Fitting a nanobody to a Cytophagales AAA domain protein

A leucine on a helix lies at the heart of this binding site, with greasy neighbours close by and polar side chains farther out. It belongs to our target, an AAA domain-containing protein from Cytophagales.

Target sequence: MYDEAQELPLVWNKLLDYVQTSMGKRPDVQGMLFLVGVQELGRGNQFFSKEEKQDLMHIAICKVLSFSGYYELEFVDQDGWPHWKNIKKLPFLNILSQETLLKMHIIEYFRQEVLGDDFEQEIGYYPNEL

Starting nanobody: QVQLVESGGALVQPGGSLRLSCAASGFTLRKVNVRWYRQAPGKEREWVAGMLRIAGLTSYEDSVKGRFTISRDDARNTVYLQMNSLKPEDTAVYYCNVMKSPDYWGQGTQVTVSS

The two are predicted to dock like this:
């Protein structure tokens, strides 16, 4: 994971740039979680109801926090929706620290699940050139 | 070794339809963000549509929403822009772009919408 004070803001902004230049608008944290949720569901470009968008946000949060052991996939239902079980108590954090936790884990999702070994090159993050 | 080749530009009447193609070689289109841009004479190049690598999600500039559709054929390593209900203001050179460092660009294909 990137250093919270110095690296995280830079990497996060490069990741948002990566999405913005191809989506036409800059996403917030909720927008990034939506992208993760759609990828995890595997249903691509379709209309999602208000309830389905809430469910996508939930499965996205569970997936990204599973990298630190907070959630475990329990089963996938007949409609293809994953069901997660909380297996580790989430820390009590203020709002800023909760957002930081999510950003760190969203970054890790893109690194592991989307861009792979080319992550830093693909988003244009060059830590030795700051 | 890397190449993007646009095709399908033509002269069409207002209200007509046209499908642009962008064939890629030297890399896999499914693994990159793909974008369409256009440039009218005397104007800056503008973003028209994009397809994210994540989930294949598509986005469109407001003036083309509902009229233009981006799609991808992985077997042919080709991305398309289906343009319907064409208007004179859609007249431009259309460019395919792949997000890299630096970006890859095709040479463009001319679309002209005129009576």

Numbering runs sequentially along each chain, with no antibody scheme. The nanobody's CDR2 loop gathers Leu52, Ile54 and Leu57 around that target leucine, Leu35. In CDR1, Asn33 and Arg35 hydrogen-bond to the target helix bearing Tyr18, Thr21 and Ser22, while CDR3 reaches target Glu122.

Every structure and every verdict on binding here comes from a computed model of the interface, with nothing measured. Each mutant is compared with the baseline, the best design so far.

Problem: What happens when CDR2 receives Gly56Ile and Leu57Gly?

Solution: Predicted affinity is far lower. In the baseline, the Gly56 backbone hydrogen-bonds to target Asn45, and Leu57 rests against target Leu35, Val38 and Asn45. The mutant cannot be placed reliably, so its contacts are unknown. Removing the leucine may uncover a hydrophobic patch, though either edit could be responsible.

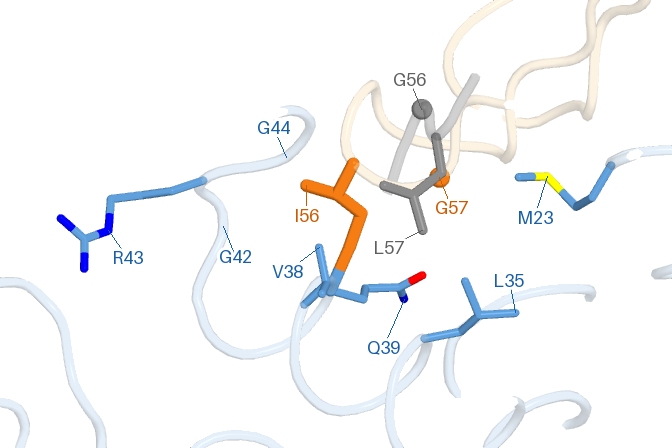
Gly56Ile and Leu57Gly, with old side chains in gray, new ones in orange, and target residues including Leu35, Val38 and Gln39 in blue. Throughout, dashed lines are the polar contacts of just the one model drawn; some don't hold up in repeat predictions, and the text doesn't count them.

Problem: How does Ala55Ile, also in CDR2, fare on its own?

Solution: It brings a large predicted loss. Ala55 nestles against target Val38 and Gln39, and its backbone hydrogen-bonds to Gln39. With isoleucine, no dependable binding geometry emerges. The likely reading is that a branched side chain is too bulky for so close an approach.

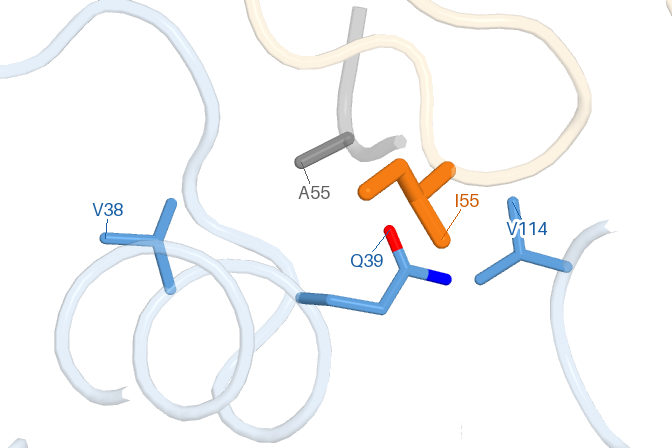
Ala55Ile beside target Val38, Gln39 and Val114.

Problem: What do Asn33Met in CDR1 and Leu52Met in CDR2 do together?

Solution: This mutant is expected to be a much weaker binder. Asn33 hydrogen-bonds to target Tyr18 and Ser22, while Leu52 touches target Val19, Ser22 and Leu35. Methionine cannot reproduce the amide's hydrogen bonds, which is a plausible cost, but the mutant's placement is uncertain and the edits are not separated.

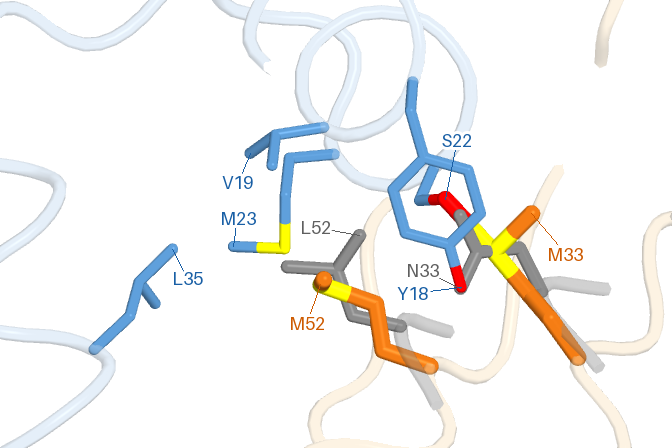
Asn33Met and Leu52Met with target Tyr18, Val19, Ser22, Met23 and Leu35.

Problem: What follows from Ile54Val, which shortens a CDR2 side chain by one carbon?

Solution: The edit is computed to be unfavorable. Ile54 sits among target Leu35, Gln39, Phe110 and Val114, a mostly hydrophobic pocket. Valine has similar chemistry but presumably fills the space less well, although there is no trustworthy model of the complex to confirm it.

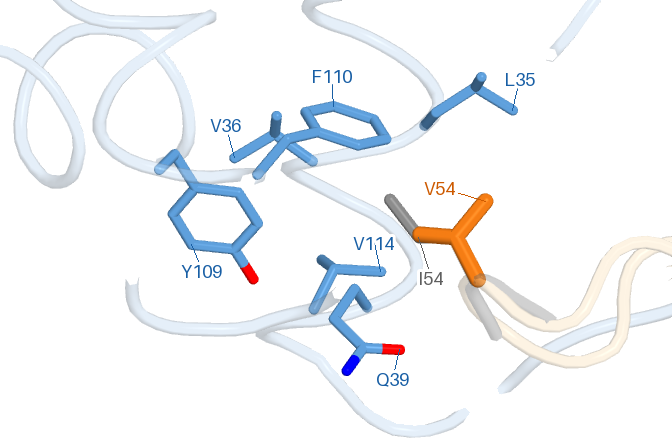
Ile54Val among target Leu35, Gln39, Phe110 and Val114.

Problem: How does the nanobody respond to Arg35Tyr in CDR1 and Thr58Asn in CDR2?

Solution: Predicted affinity falls sharply. Arg35 hydrogen-bonds to target Thr21 and Ser22, and Thr58 bonds to target Asn45 through both backbone and side chain. The new contacts are unresolved. A rigid ring may be a poor substitute for arginine's flexible reach, and asparagine may disturb the link to Asn45.

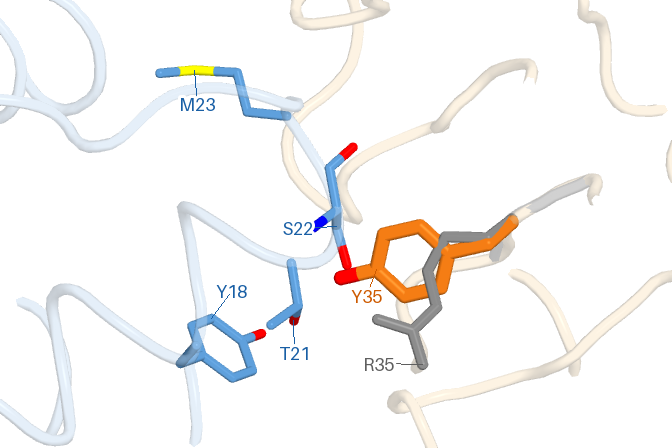
Arg35Tyr laid onto the baseline's pose, near target Tyr18, Thr21, Ser22 and Met23.

Problem: What about Ile54Tyr with Gly56Arg, both in CDR2?

Solution: The pair is computed to be strongly unfavorable. It replaces the isoleucine in the pocket by target Phe110 and the glycine next to target Asn45, and no convincing arrangement results. Tyrosine may overfill a pocket that valine underfills, but the arginine could also contribute.

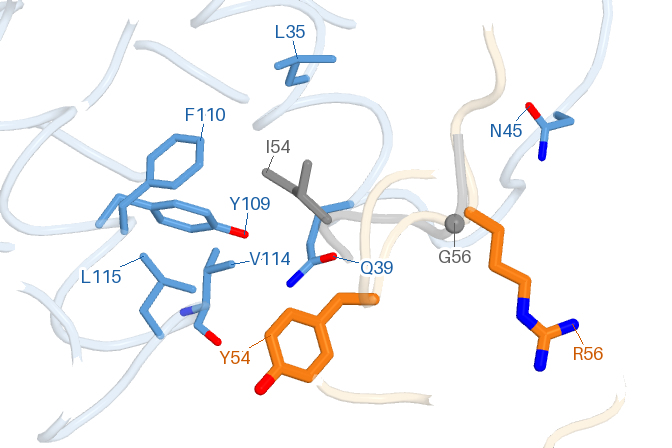
Ile54Tyr and Gly56Arg superimposed on the baseline's pose, with target Leu35, Gln39, Asn45, Phe110 and Val114.

Problem: Where do Asn33Gly in CDR1 and Ile54Leu in CDR2 lead?

Solution: They lead to a large predicted loss. Glycine has no side chain to bond with target Tyr18 and Ser22, and leucine presents a differently branched shape to the pocket around target Leu35. Either could matter, and the modelled complex is too uncertain to say which.

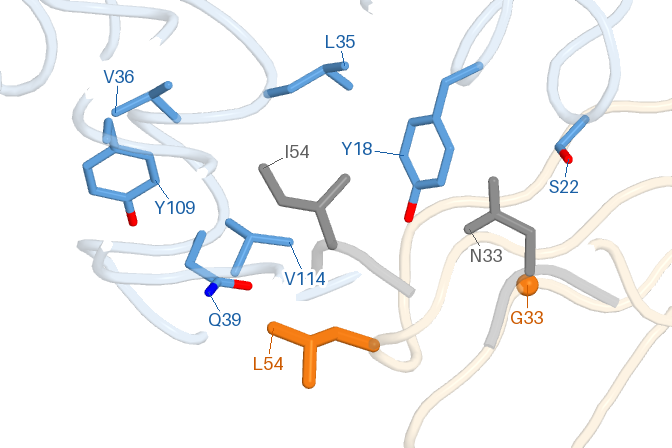
Asn33Gly and Ile54Leu overlaid on the baseline's pose, with target Tyr18, Ser22, Leu35 and Val114.

Problem: What is the effect of Lys100Asn and Ser101Ala in CDR3?

Solution: Predicted affinity is about the same, so the baseline stays. The Lys100 salt bridge to target Glu122 gives way to a hydrogen bond and packing from Asn100. Ser101 only grazes target Gln121 and Tyr126, and Ala101 has no lasting contact. Elsewhere, Arg35 gains packing against target Thr21, while Leu52 loses it against target Ser22. These exchanges appear to balance.

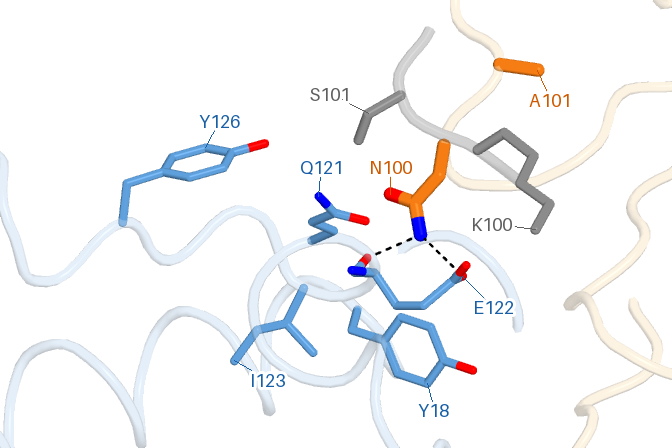
Lys100Asn and Ser101Ala near target Gln121, Glu122 and Tyr126.

Problem: How do Ala55Gly and Thr58Asp play out in CDR2?

Solution: A much weaker binder is expected. Glycine removes the methyl group lying against target Val38 and Gln39, and aspartate puts a charge where threonine bonds to target Asn45. With no reliable structure for the mutant, a looser loop and a poorly accommodated charge are both possible causes.

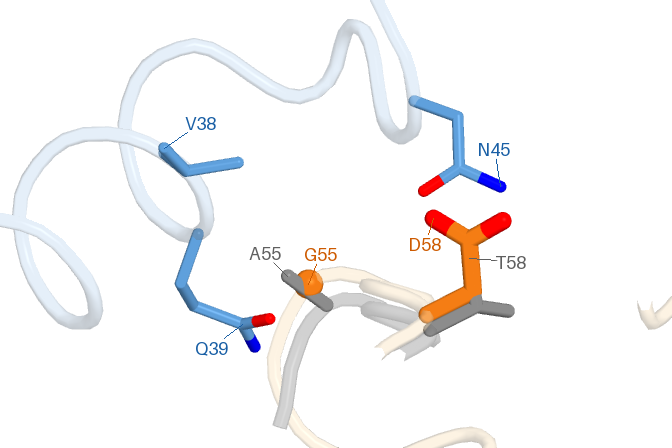
Ala55Gly and Thr58Asp with target Val38, Gln39 and Asn45.

Problem: What comes of pairing Leu52Ser with Leu57Tyr in CDR2?

Solution: Predicted affinity is much lower. Both leucines touch target Leu35 in the baseline, with Leu52 also covering target Val19 and Leu57 covering target Val38. Small, polar serine would leave part of that surface bare. The mutant has no well-defined docking position, however, and this pair alone cannot tell us which edit is costly.

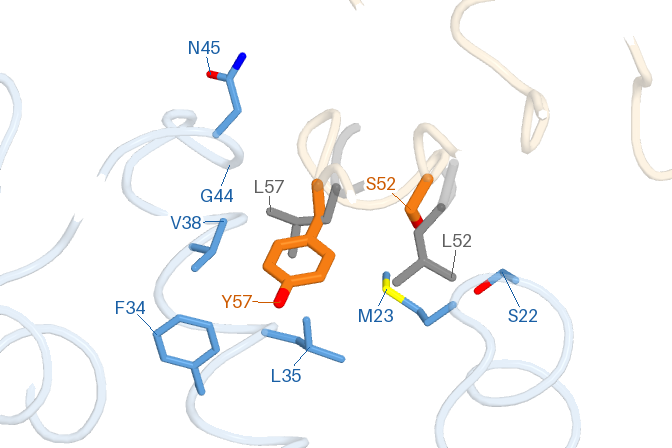
Leu52Ser and Leu57Tyr near target Ser22, Met23, Phe34, Leu35 and Val38.

Problem: What comes of pairing Val34Ile in CDR1 with Leu57Tyr in CDR2?

Solution: Predicted affinity is higher, and both edits enter the baseline. Where Leu57 touches target Leu35, Val38 and Asn45, Tyr57 lies against Met23, Phe34 and Leu35, surroundings that suit an aromatic ring. Arg35 adds packing with target Thr21 and Ile54 with target Val36, while Gly56 loses its bond to target Asn45.

Binder position 34 makes no steady target contact before or after, though it may act indirectly. The result also suggests that Leu52Ser is the main liability in the previous mutant.

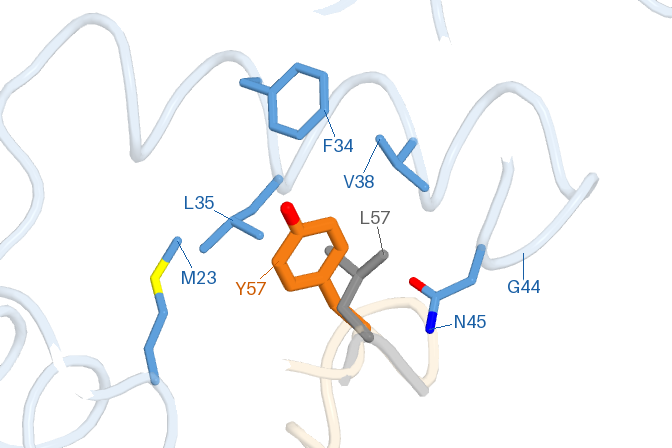
Leu57Tyr with target Met23, Phe34, Leu35, Val38 and Asn45.

Problem: What does Ser59Asn do at the end of CDR2?

Solution: It yields a predicted gain and is carried forward. In the current baseline, Ser59 touches target Met23 but lacks the hydrogen bond to its backbone seen in the starting design. Asn59 keeps the packing and makes that bond, probably because its longer side chain spans the gap.

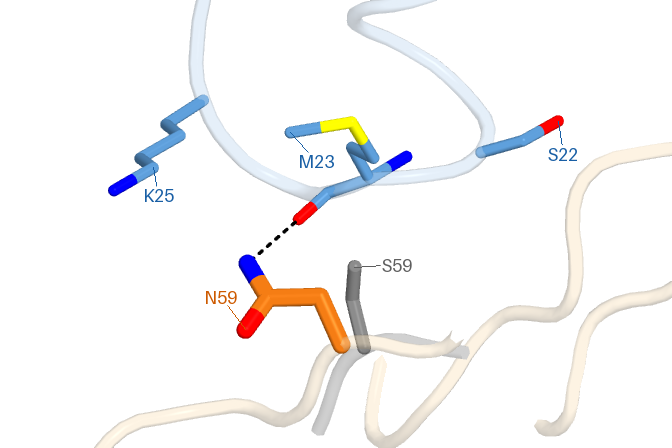
Ser59Asn beside target Ser22, Met23 and Lys25.

Problem: How do Asn33Gln in CDR1 and Ser101Asn in CDR3 compare with the baseline?

Solution: The mutant is expected to be a weaker binder and is set aside. Gln33 still bonds to target Ser22 and the Tyr18 backbone, but loses the hydrogen bond to the Tyr18 side chain. Asn101 bonds to target Tyr126, where serine only brushes Gln121, and Tyr57 adds contact with target Asn45. Glutamine's extra length may spoil a precise fit, although its effect is not isolated.

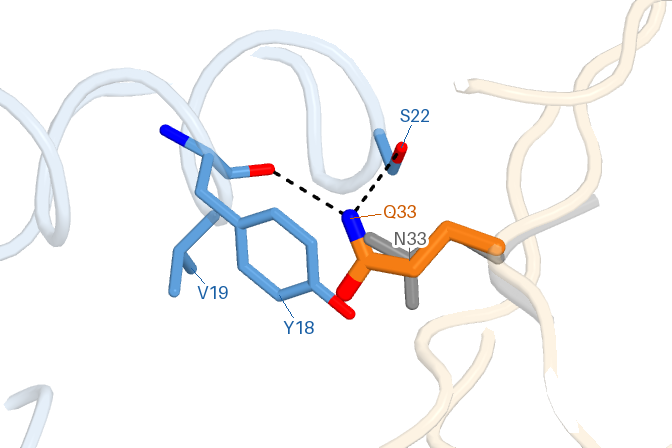
Asn33Gln facing target Tyr18, Val19 and Ser22.

Problem: What happens when CDR3 takes Met99Lys and Ser101Gly?

Solution: The pair is computed to be favorable and joins the baseline. Met99's packing against target Tyr18 disappears, and Lys99 only skims target Gln121 and Glu122. Gly101, replacing a scarcely engaged serine, hydrogen-bonds to Glu122 through its backbone, and Arg53 gains a salt bridge to target Asp118. Meanwhile, Lys100 loses its salt bridge to Glu122, and Arg35 its packing with target Thr21. Glycine may let the loop settle differently, but the credit belongs to the pair.

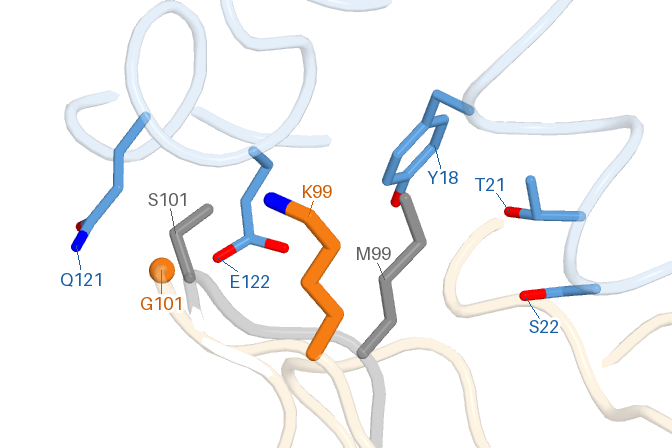
Met99Lys and Ser101Gly near target Tyr18, Gln121 and Glu122.

Problem: What is the result of Gly56Thr in CDR2 with Lys99Tyr in CDR3?

Solution: Predicted affinity is essentially unchanged, and neither edit is kept. Before and after, position 56 only grazes target Asn45 and position 99 target Gln121 and Glu122, with tyrosine also brushing Tyr126. Leu52 gains packing against target Ser22, while the Arg53 salt bridge and Gly101 hydrogen bond vanish. The contacts do not fully explain why so little changes overall.

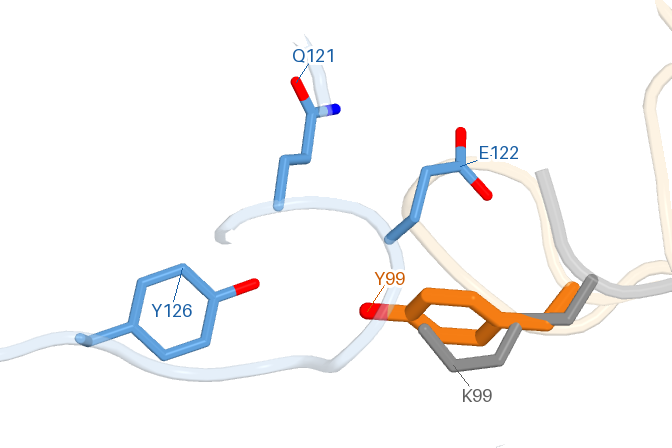
Lys99Tyr near target Gln121, Glu122 and Tyr126.

The best design overall carries Val34Ile, Leu57Tyr, Ser59Asn, Met99Lys and Ser101Gly. Its predicted affinity is far higher than the starting nanobody's, and its interface is modelled with confidence.

Final nanobody: QVQLVESGGALVQPGGSLRLSCAASGFTLRKVNIRWYRQAPGKEREWVAGMLRIAGYTNYEDSVKGRFTISRDDARNTVYLQMNSLKPEDTAVYYCNVKKGPDYWGQGTQVTVSS

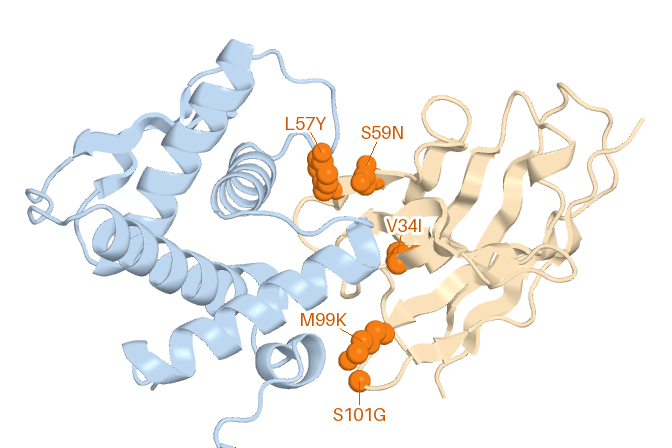
The whole final complex, with the target in pale blue, the binder in pale orange, and side chains that differ from the start as orange spheres.

For this target, the predictions favor a closely fitted hydrophobic CDR2 around target Leu35. That means leucine at binder position 52, isoleucine at 54, a small alanine at 55 and, at least alongside Ile34, tyrosine at 57 to reach target Met23 and Phe34.

Around that core, they favor polar side chains of suitable length: Asn33 for target Tyr18 and Ser22, Arg35 for target Thr21 and Ser22, Thr58 for target Asn45, and Asn59 for the backbone of target Met23. Arg53 and the Gly101 backbone meet the target's acidic edge at Asp118 and Glu122. CDR3 is comparatively tolerant, and position 56 accepts threonine in the one combination tried.

The clearest things to avoid are shrinking Ile54 and adding bulk at Ala55, since each brings a predicted loss alone. Replacing Asn33, Arg35, Leu52 or Thr58, or stripping the side chain from position 57, also looks unfavorable in the predictions, though that evidence comes only from paired edits.